Q: The target is PTS sugar transporter subunit IIA from Cohaesibacter.

Target sequence: MAIKVERESIWLDFPGTAREEIIQNICFKLKDIGKTDDPSGLYHDIMEREGLVSTFAGHDTAIPHVVTNHINGPALCFIRVAEPDLTWHGNSENVTFVVFSAVPKGEAAATIRAEQSKIFGALALLIRTPDVTSVWKVAEDAEVIQKSLNFTLT

Starting minibinder: GREEREARYRLLIRQAEKLQRAAEAALARRRASGSSSPLRSRLRNLELDLQAQKHMLEAAIADSQPGDDPELVEKLRELLARAEELIAEIES

Backbone model:
Amino acid sequence: MAIKVERESIWLDFPGTAREEIIQNICFKLKDIGKTDDPSGLYHDIMEREGLVSTFAGHDTAIPHVVTNHINGPALCFIRVAEPDLTWHGNSENVTFVVFSAVPKGEAAATIRAEQSKIFGALALLIRTPDVTSVWKVAEDAEVIQKSLNFTLT
Amino acid sequence: GREEREARYRLLIRQAEKLQRAAEAALARRRASGSSSPLRSRLRNLELDLQAQKHMLEAAIADSQPGDDPELVEKLRELLARAEELIAEIES
């Protein structure tokens, strides 16, 4: 089972004390690494999606996701938040891990949707796997996180 | 424990019912008025959300235990089956 997240998209000790601030900071980081040219437009599209149904997945994890014109290609980010009392829309339980996914709009989106379904299936398994999540809680090196997400590397 | 699991079930049920109502409304609009570019886009977003929901429901059912409230677990199964139907209809 594998989720491919680039090292530059693994963010530890991530700042923000509320969901909206976390999402805004995600958009700024995506601008910094060249994944978006319009972080404000991206923010609005993510928040429009968030307003529909909460993306809280249980097991201290939220999975915000969006289909948007404001992303330069598929993005997948693993985030460990610094705030110990972060909560997510529609839920009072704490969130420590945020896994963000964005895909561009388009007619060829069926392949991208199939890839996103595989990612969601893998996440559903990983977040309930204590051997994996114990690594997420304590790792100080993005490579350690990356390996925990990508079981099949060669 | 059981209390934590059942709180998660109720949250998932509320989320699933809201999303499935939105998907049903969009599909009803497609049946009544045909497809438009905005409606196709909305249905693609809803399909992505339903895929995520399907996997969360599957995981909750897999985590369920014999002492859990059987009505809650049965509702999860019903919502999973409905999510699969809605995904298939969107793709058709």

A: Every structure and binding outcome here is a computational prediction, not a measurement.

Q: Is the R44E variant expected to keep, gain or lose binding to the target?

A: It is likely to gain a great deal, and becomes the incumbent. The binder's Arg44, on helix 2, puts a positive charge beside the target's Arg113. Glu44 forms a salt bridge there instead, touches target Val67 and hydrogen-bonds to the backbone of target Gly106. Turning repulsion into attraction probably explains the gain.

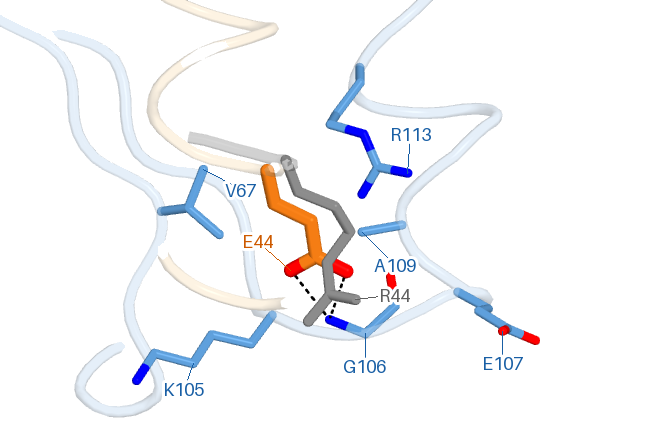
R44E near target Val67, Gly106 and Arg113, with the old side chain gray, the new one orange and target residues blue. In every panel, a dashed line is a polar contact in that particular model; the text follows the consensus of the predictions, so the two can differ.

Q: Is the E44N variant worse at binding than the incumbent?

A: Yes, it is predicted to be far worse, so Glu44 stays. The shorter, neutral asparagine hydrogen-bonds to target Arg113 but gives up the salt bridge and the contacts with Val67 and Gly106. This suggests that glutamate's charge and reach matter beyond simply removing the repulsion.

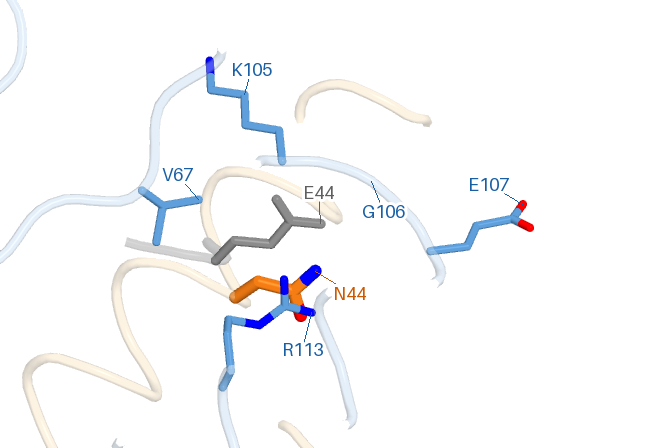
E44N with target Val67, Gly106 and Arg113.

Q: Does D49Q bind more tightly than the incumbent?

A: No, far less tightly in the prediction, and it is dropped. The binder's Asp49, on helix 2, forms a salt bridge with target Arg49 and a hydrogen bond with target His65. Glutamine loses both, though it hydrogen-bonds to that arginine. Binder Leu11 and Ala59 also lose their contacts with target Phe56 and Arg128, respectively, so the cause may not be purely local.

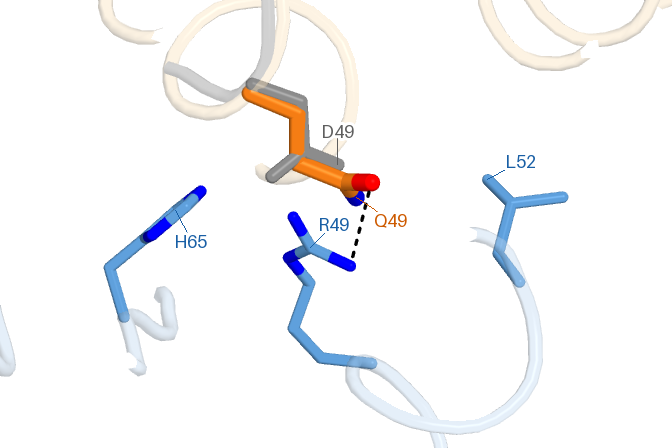
D49Q with target Arg49, Leu52 and His65.

Q: Summarise the binding consequence of R8D.

A: Enhanced predicted binding, making this the incumbent. The binder's Arg8, on helix 1, has no stable partner, whereas Asp8 hydrogen-bonds to target His59 and forms a salt bridge with target Arg128. These additions apparently outweigh the losses elsewhere, which include binder Asp63's bridge to the same arginine.

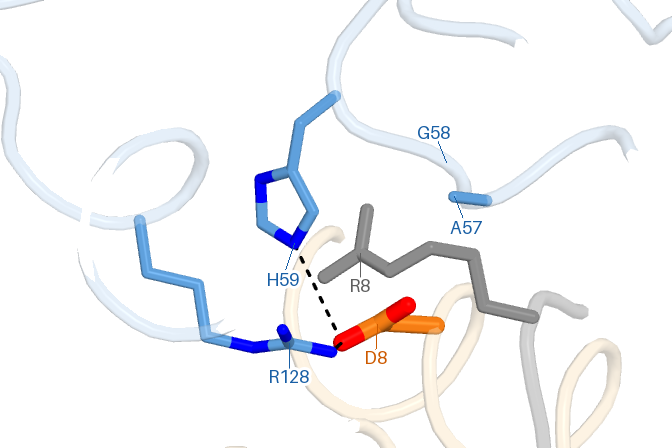
R8D with target His59 and Arg128.

Q: What's the verdict on D49N?

A: Neutral, with computed binding about unchanged, so the binder keeps Asp49. Asparagine gives up the salt bridge but hydrogen-bonds to both Arg49 and His65 on the target. A polar group of similar size seems able to stand in for the charge.

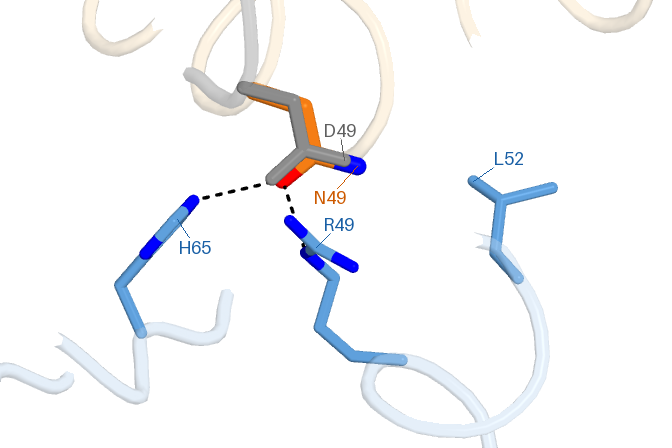
D49N with target Arg49, Leu52 and His65.

Q: Does the binder bind better with M56F?

A: No, it is predicted to bind about the same, and Met56 stays. This helix 2 methionine rests against target Ala124 and Ile127. Phenylalanine also reaches Ala57, Ile63 and Leu123 in that hydrophobic patch, but the wider contact brings no evident benefit.

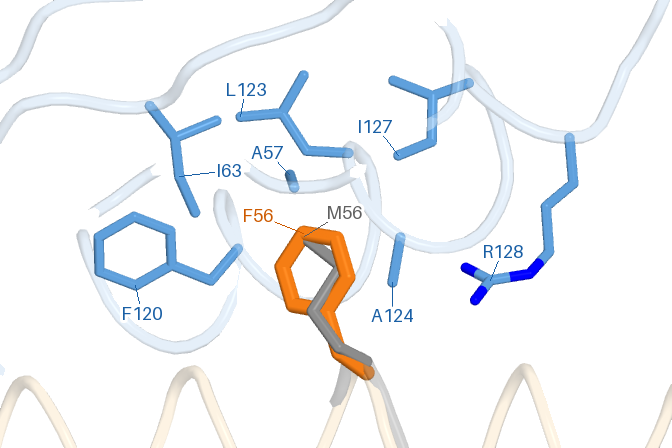
M56F with target Ala57, Ile63, Leu123, Ala124 and Ile127.

Q: Should A60M keep, gain or lose binding?

A: It is likely to gain binding, and is carried forward. Alanine and methionine at this helix 2 position both only graze target Arg128, so the local contacts don't explain the result. Elsewhere, binder Leu11 and Gln51 pick up target Ala57 and Ala114, respectively, while binder Leu48 loses target Gln116 and Phe120.

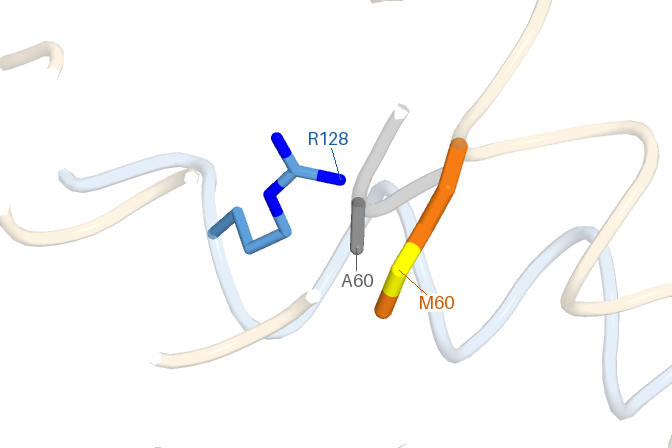
A60M beside target Arg128.

Q: Is S41D worse at binding than the incumbent?

A: No, the two are modelled as equivalent, and Ser41 stays. This helix 2 serine already hydrogen-bonds to target Lys105, and aspartate makes a salt bridge with it instead. The cost of shedding water from the charges may offset their attraction.

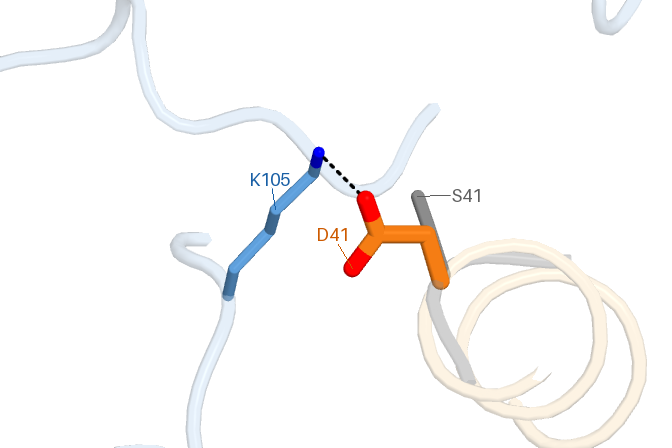
S41D beside target Lys105.

Q: Does H55D bind more tightly than the incumbent?

A: No, it is expected to bind less tightly, so His55 remains. This helix 2 histidine hydrogen-bonds to target Ser117 and lies against it and Lys118. Aspartate leaves Ser117 and bonds to the backbone of target Phe120 and Gly121. Those bonds may not repay the cost of holding a charge against the target's helix.

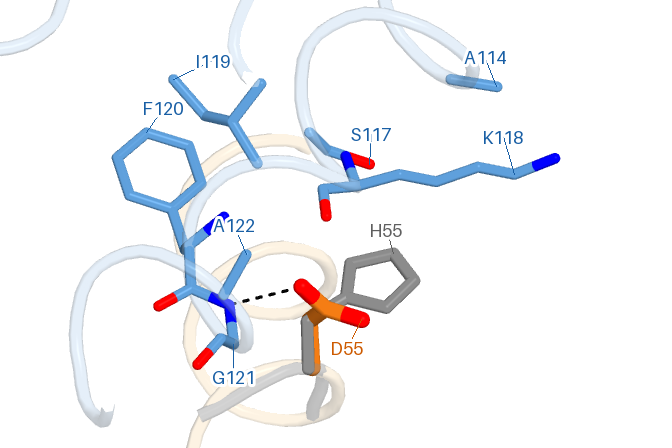
H55D with target Ser117, Lys118, Phe120 and Gly121.

Q: Summarise what N45I+A52V+M60D does to binding.

A: Greatly reduced predicted binding, so none of these helix 2 replacements is kept. Ile45 still touches target Val67 but loses Asn45's hydrogen bond to its backbone. Val52 meets target Phe120, as alanine does. Asp60 forms a salt bridge with target Arg128 while binder Asp8 loses its own. The acids may compete, but no single replacement can be blamed.

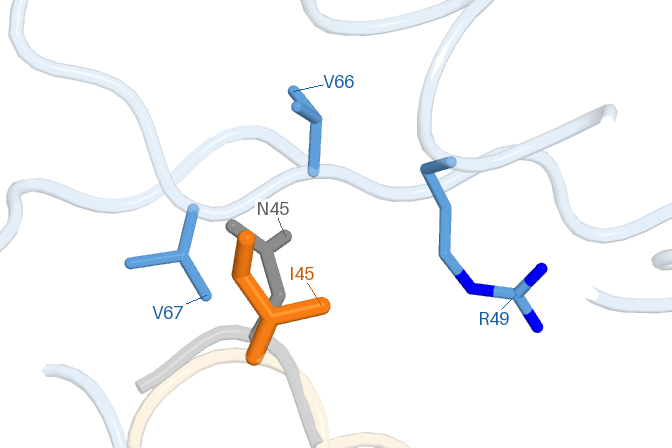
N45I with target Arg49, Val66 and Val67.

Q: What's the verdict on D63Y?

A: Unfavourable, with much weaker computed binding, so Asp63 stays. In the incumbent, this helix 2 aspartate touches target Leu125 and once more bridges to Arg128. Tyrosine lies against target Met1, Leu125 and Leu153, the binder shifts position, and its Asp8 parts from target His59. The lost charge pair may help hold the binder in place.

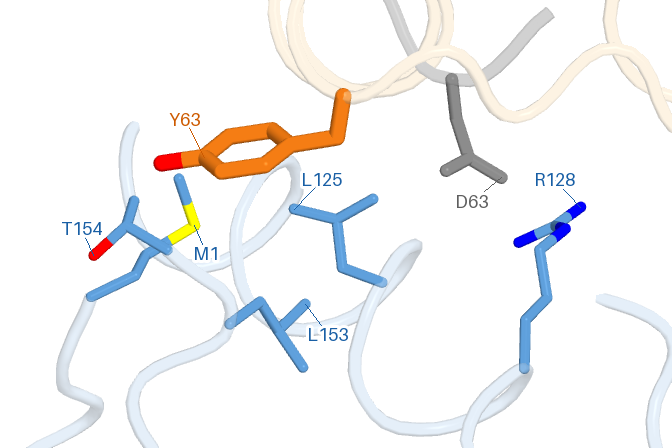
D63Y with target Met1, Leu125, Arg128 and Leu153.

Q: Does the present incumbent bind better with D49Q?

A: No, about the same in the prediction, and Asp49 is retained. Glutamine again loses the salt bridge to target Arg49 and the bond to His65, but now binder Leu48 gains contacts with target Val66 and Val103. The large penalty seen before R8D and A60M therefore seems to depend on the surrounding design.

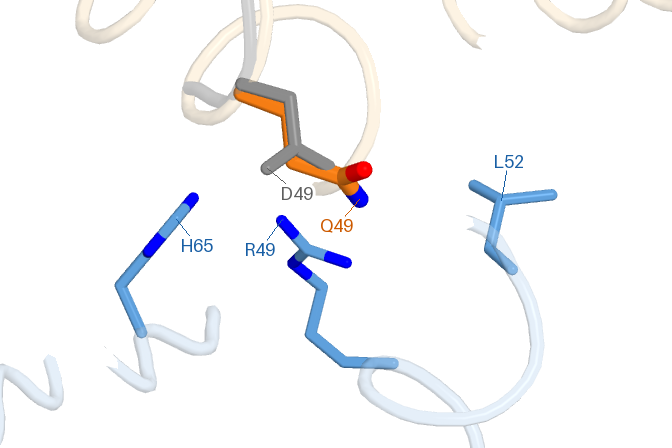
D49Q beside target Arg49, Leu52 and His65.

Q: Is E44Y+N45I+D49L expected to keep, gain or lose binding?

A: It is likely to lose heavily, and the incumbent stands. Binder Tyr44 hydrogen-bonds to target Gly106 and Arg113 but cannot form a salt bridge. Binder Ile45 loses touch with target Val67, and binder Leu49 meets target Arg49 and His65 without polar bonds. Removing so much polar pairing plausibly hurts, though each replacement's share is unknown.

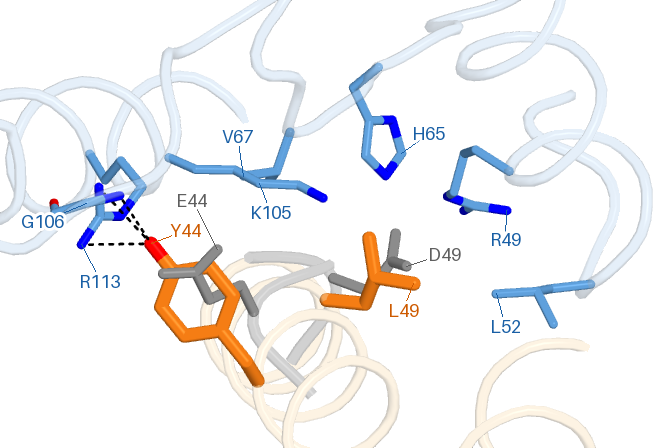
E44Y+D49L with target Arg49, His65, Gly106 and Arg113.

Q: Is D49N worse at binding than the present incumbent?

A: No, it is again predicted to be equivalent, and is not adopted. Asparagine hydrogen-bonds to target Arg49 and His65 as before, which supports the idea that aspartate's salt bridge is dispensable.

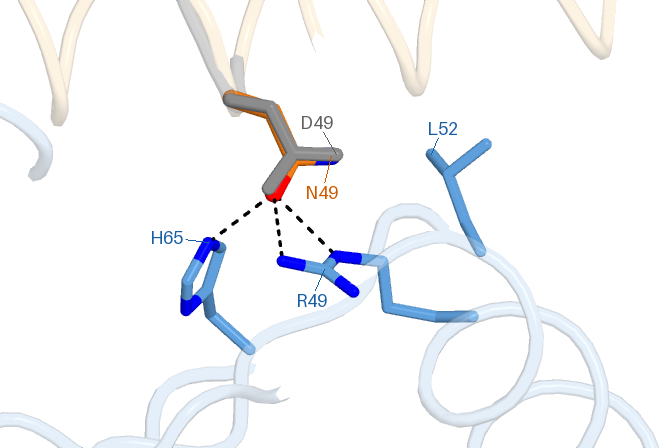
D49N beside target Arg49, Leu52 and His65.

Q: Does D8Q+N45T+L48F bind more tightly than the incumbent?

A: Yes, more tightly as modelled, and all three replacements are carried forward. On binder helix 2, Leu48 touches target His65 and Val67, while Phe48 also reaches Val103, Arg113, Gln116, Ser117 and Phe120. Binder Gln8 trades aspartate's salt bridge and its contact with target His59 for hydrogen bonds to target Arg128 and the Ala124 backbone. Binder Thr45 loses the backbone bond to target Val67 and only brushes the surface. Fuller packing by the ring is a plausible cause, but no variant isolates it.

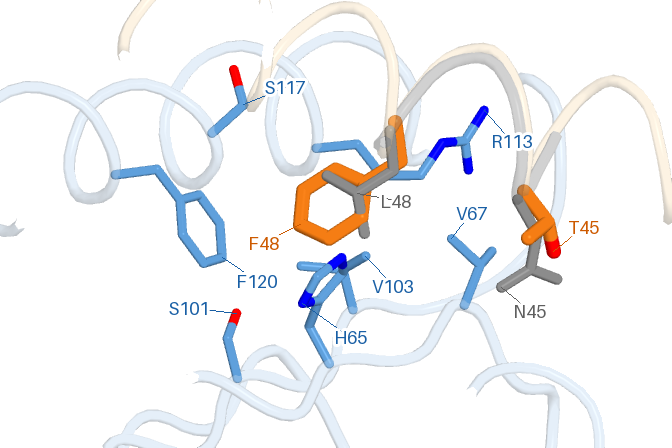
N45T+L48F with target His65, Val67, Val103, Arg113 and Phe120.

Q: Summarise the binding consequence of D49E.

A: Essentially unaltered predicted binding, so the binder keeps Asp49. Glutamate preserves the salt bridge with target Arg49 and the hydrogen bond with His65, suggesting there is room for its extra length.

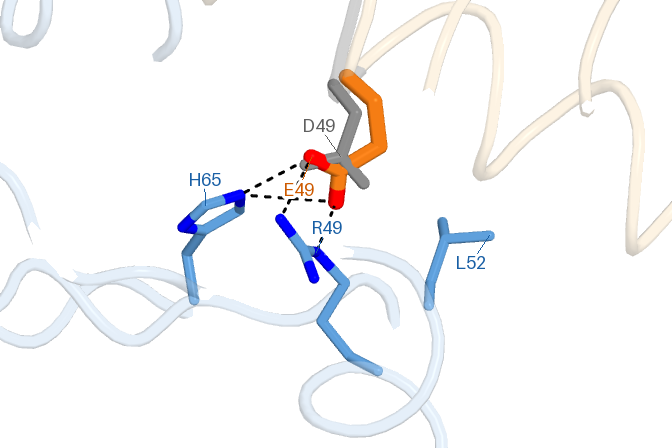
D49E with target Arg49, Leu52 and His65.

Q: Which design is best overall?

A: The one carrying R8Q+R44E+N45T+L48F+A60M, which has a confidently modelled interface and is predicted to bind far better than the start.

Final sequence: GREEREAQYRLLIRQAEKLQRAAEAALARRRASGSSSPLRSRLETLEFDLQAQKHMLEAMIADSQPGDDPELVEKLRELLARAEELIAEIES

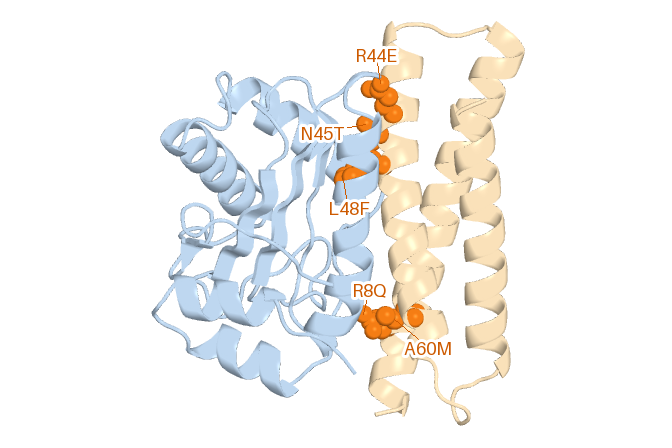
The whole final complex, with the target pale blue, the binder pale orange and side chains that differ from the start as orange spheres.

Q: What does this target want from a binder?

A: The predictions most clearly favor acids facing two target arginines: binder Glu44 at Arg113 and binder Asp63 at Arg128. They also favor binder His55 against target Ser117, methionine over alanine at position 60, and aspartate over arginine at position 8. Better still is binder Gln8 together with Thr45 and an aromatic Phe48, which packs between the target's strands and helix, though these are supported only as a set.

Binder position 49 accepts aspartate, glutamate or asparagine, all bonding to target Arg49 and His65, while glutamine is unreliable. Position 56 takes either methionine or phenylalanine, and position 41 serine or aspartate. The predictions argue against arginine or asparagine at 44, aspartate at 55, tyrosine at 63, and stripping several polar pairings at once.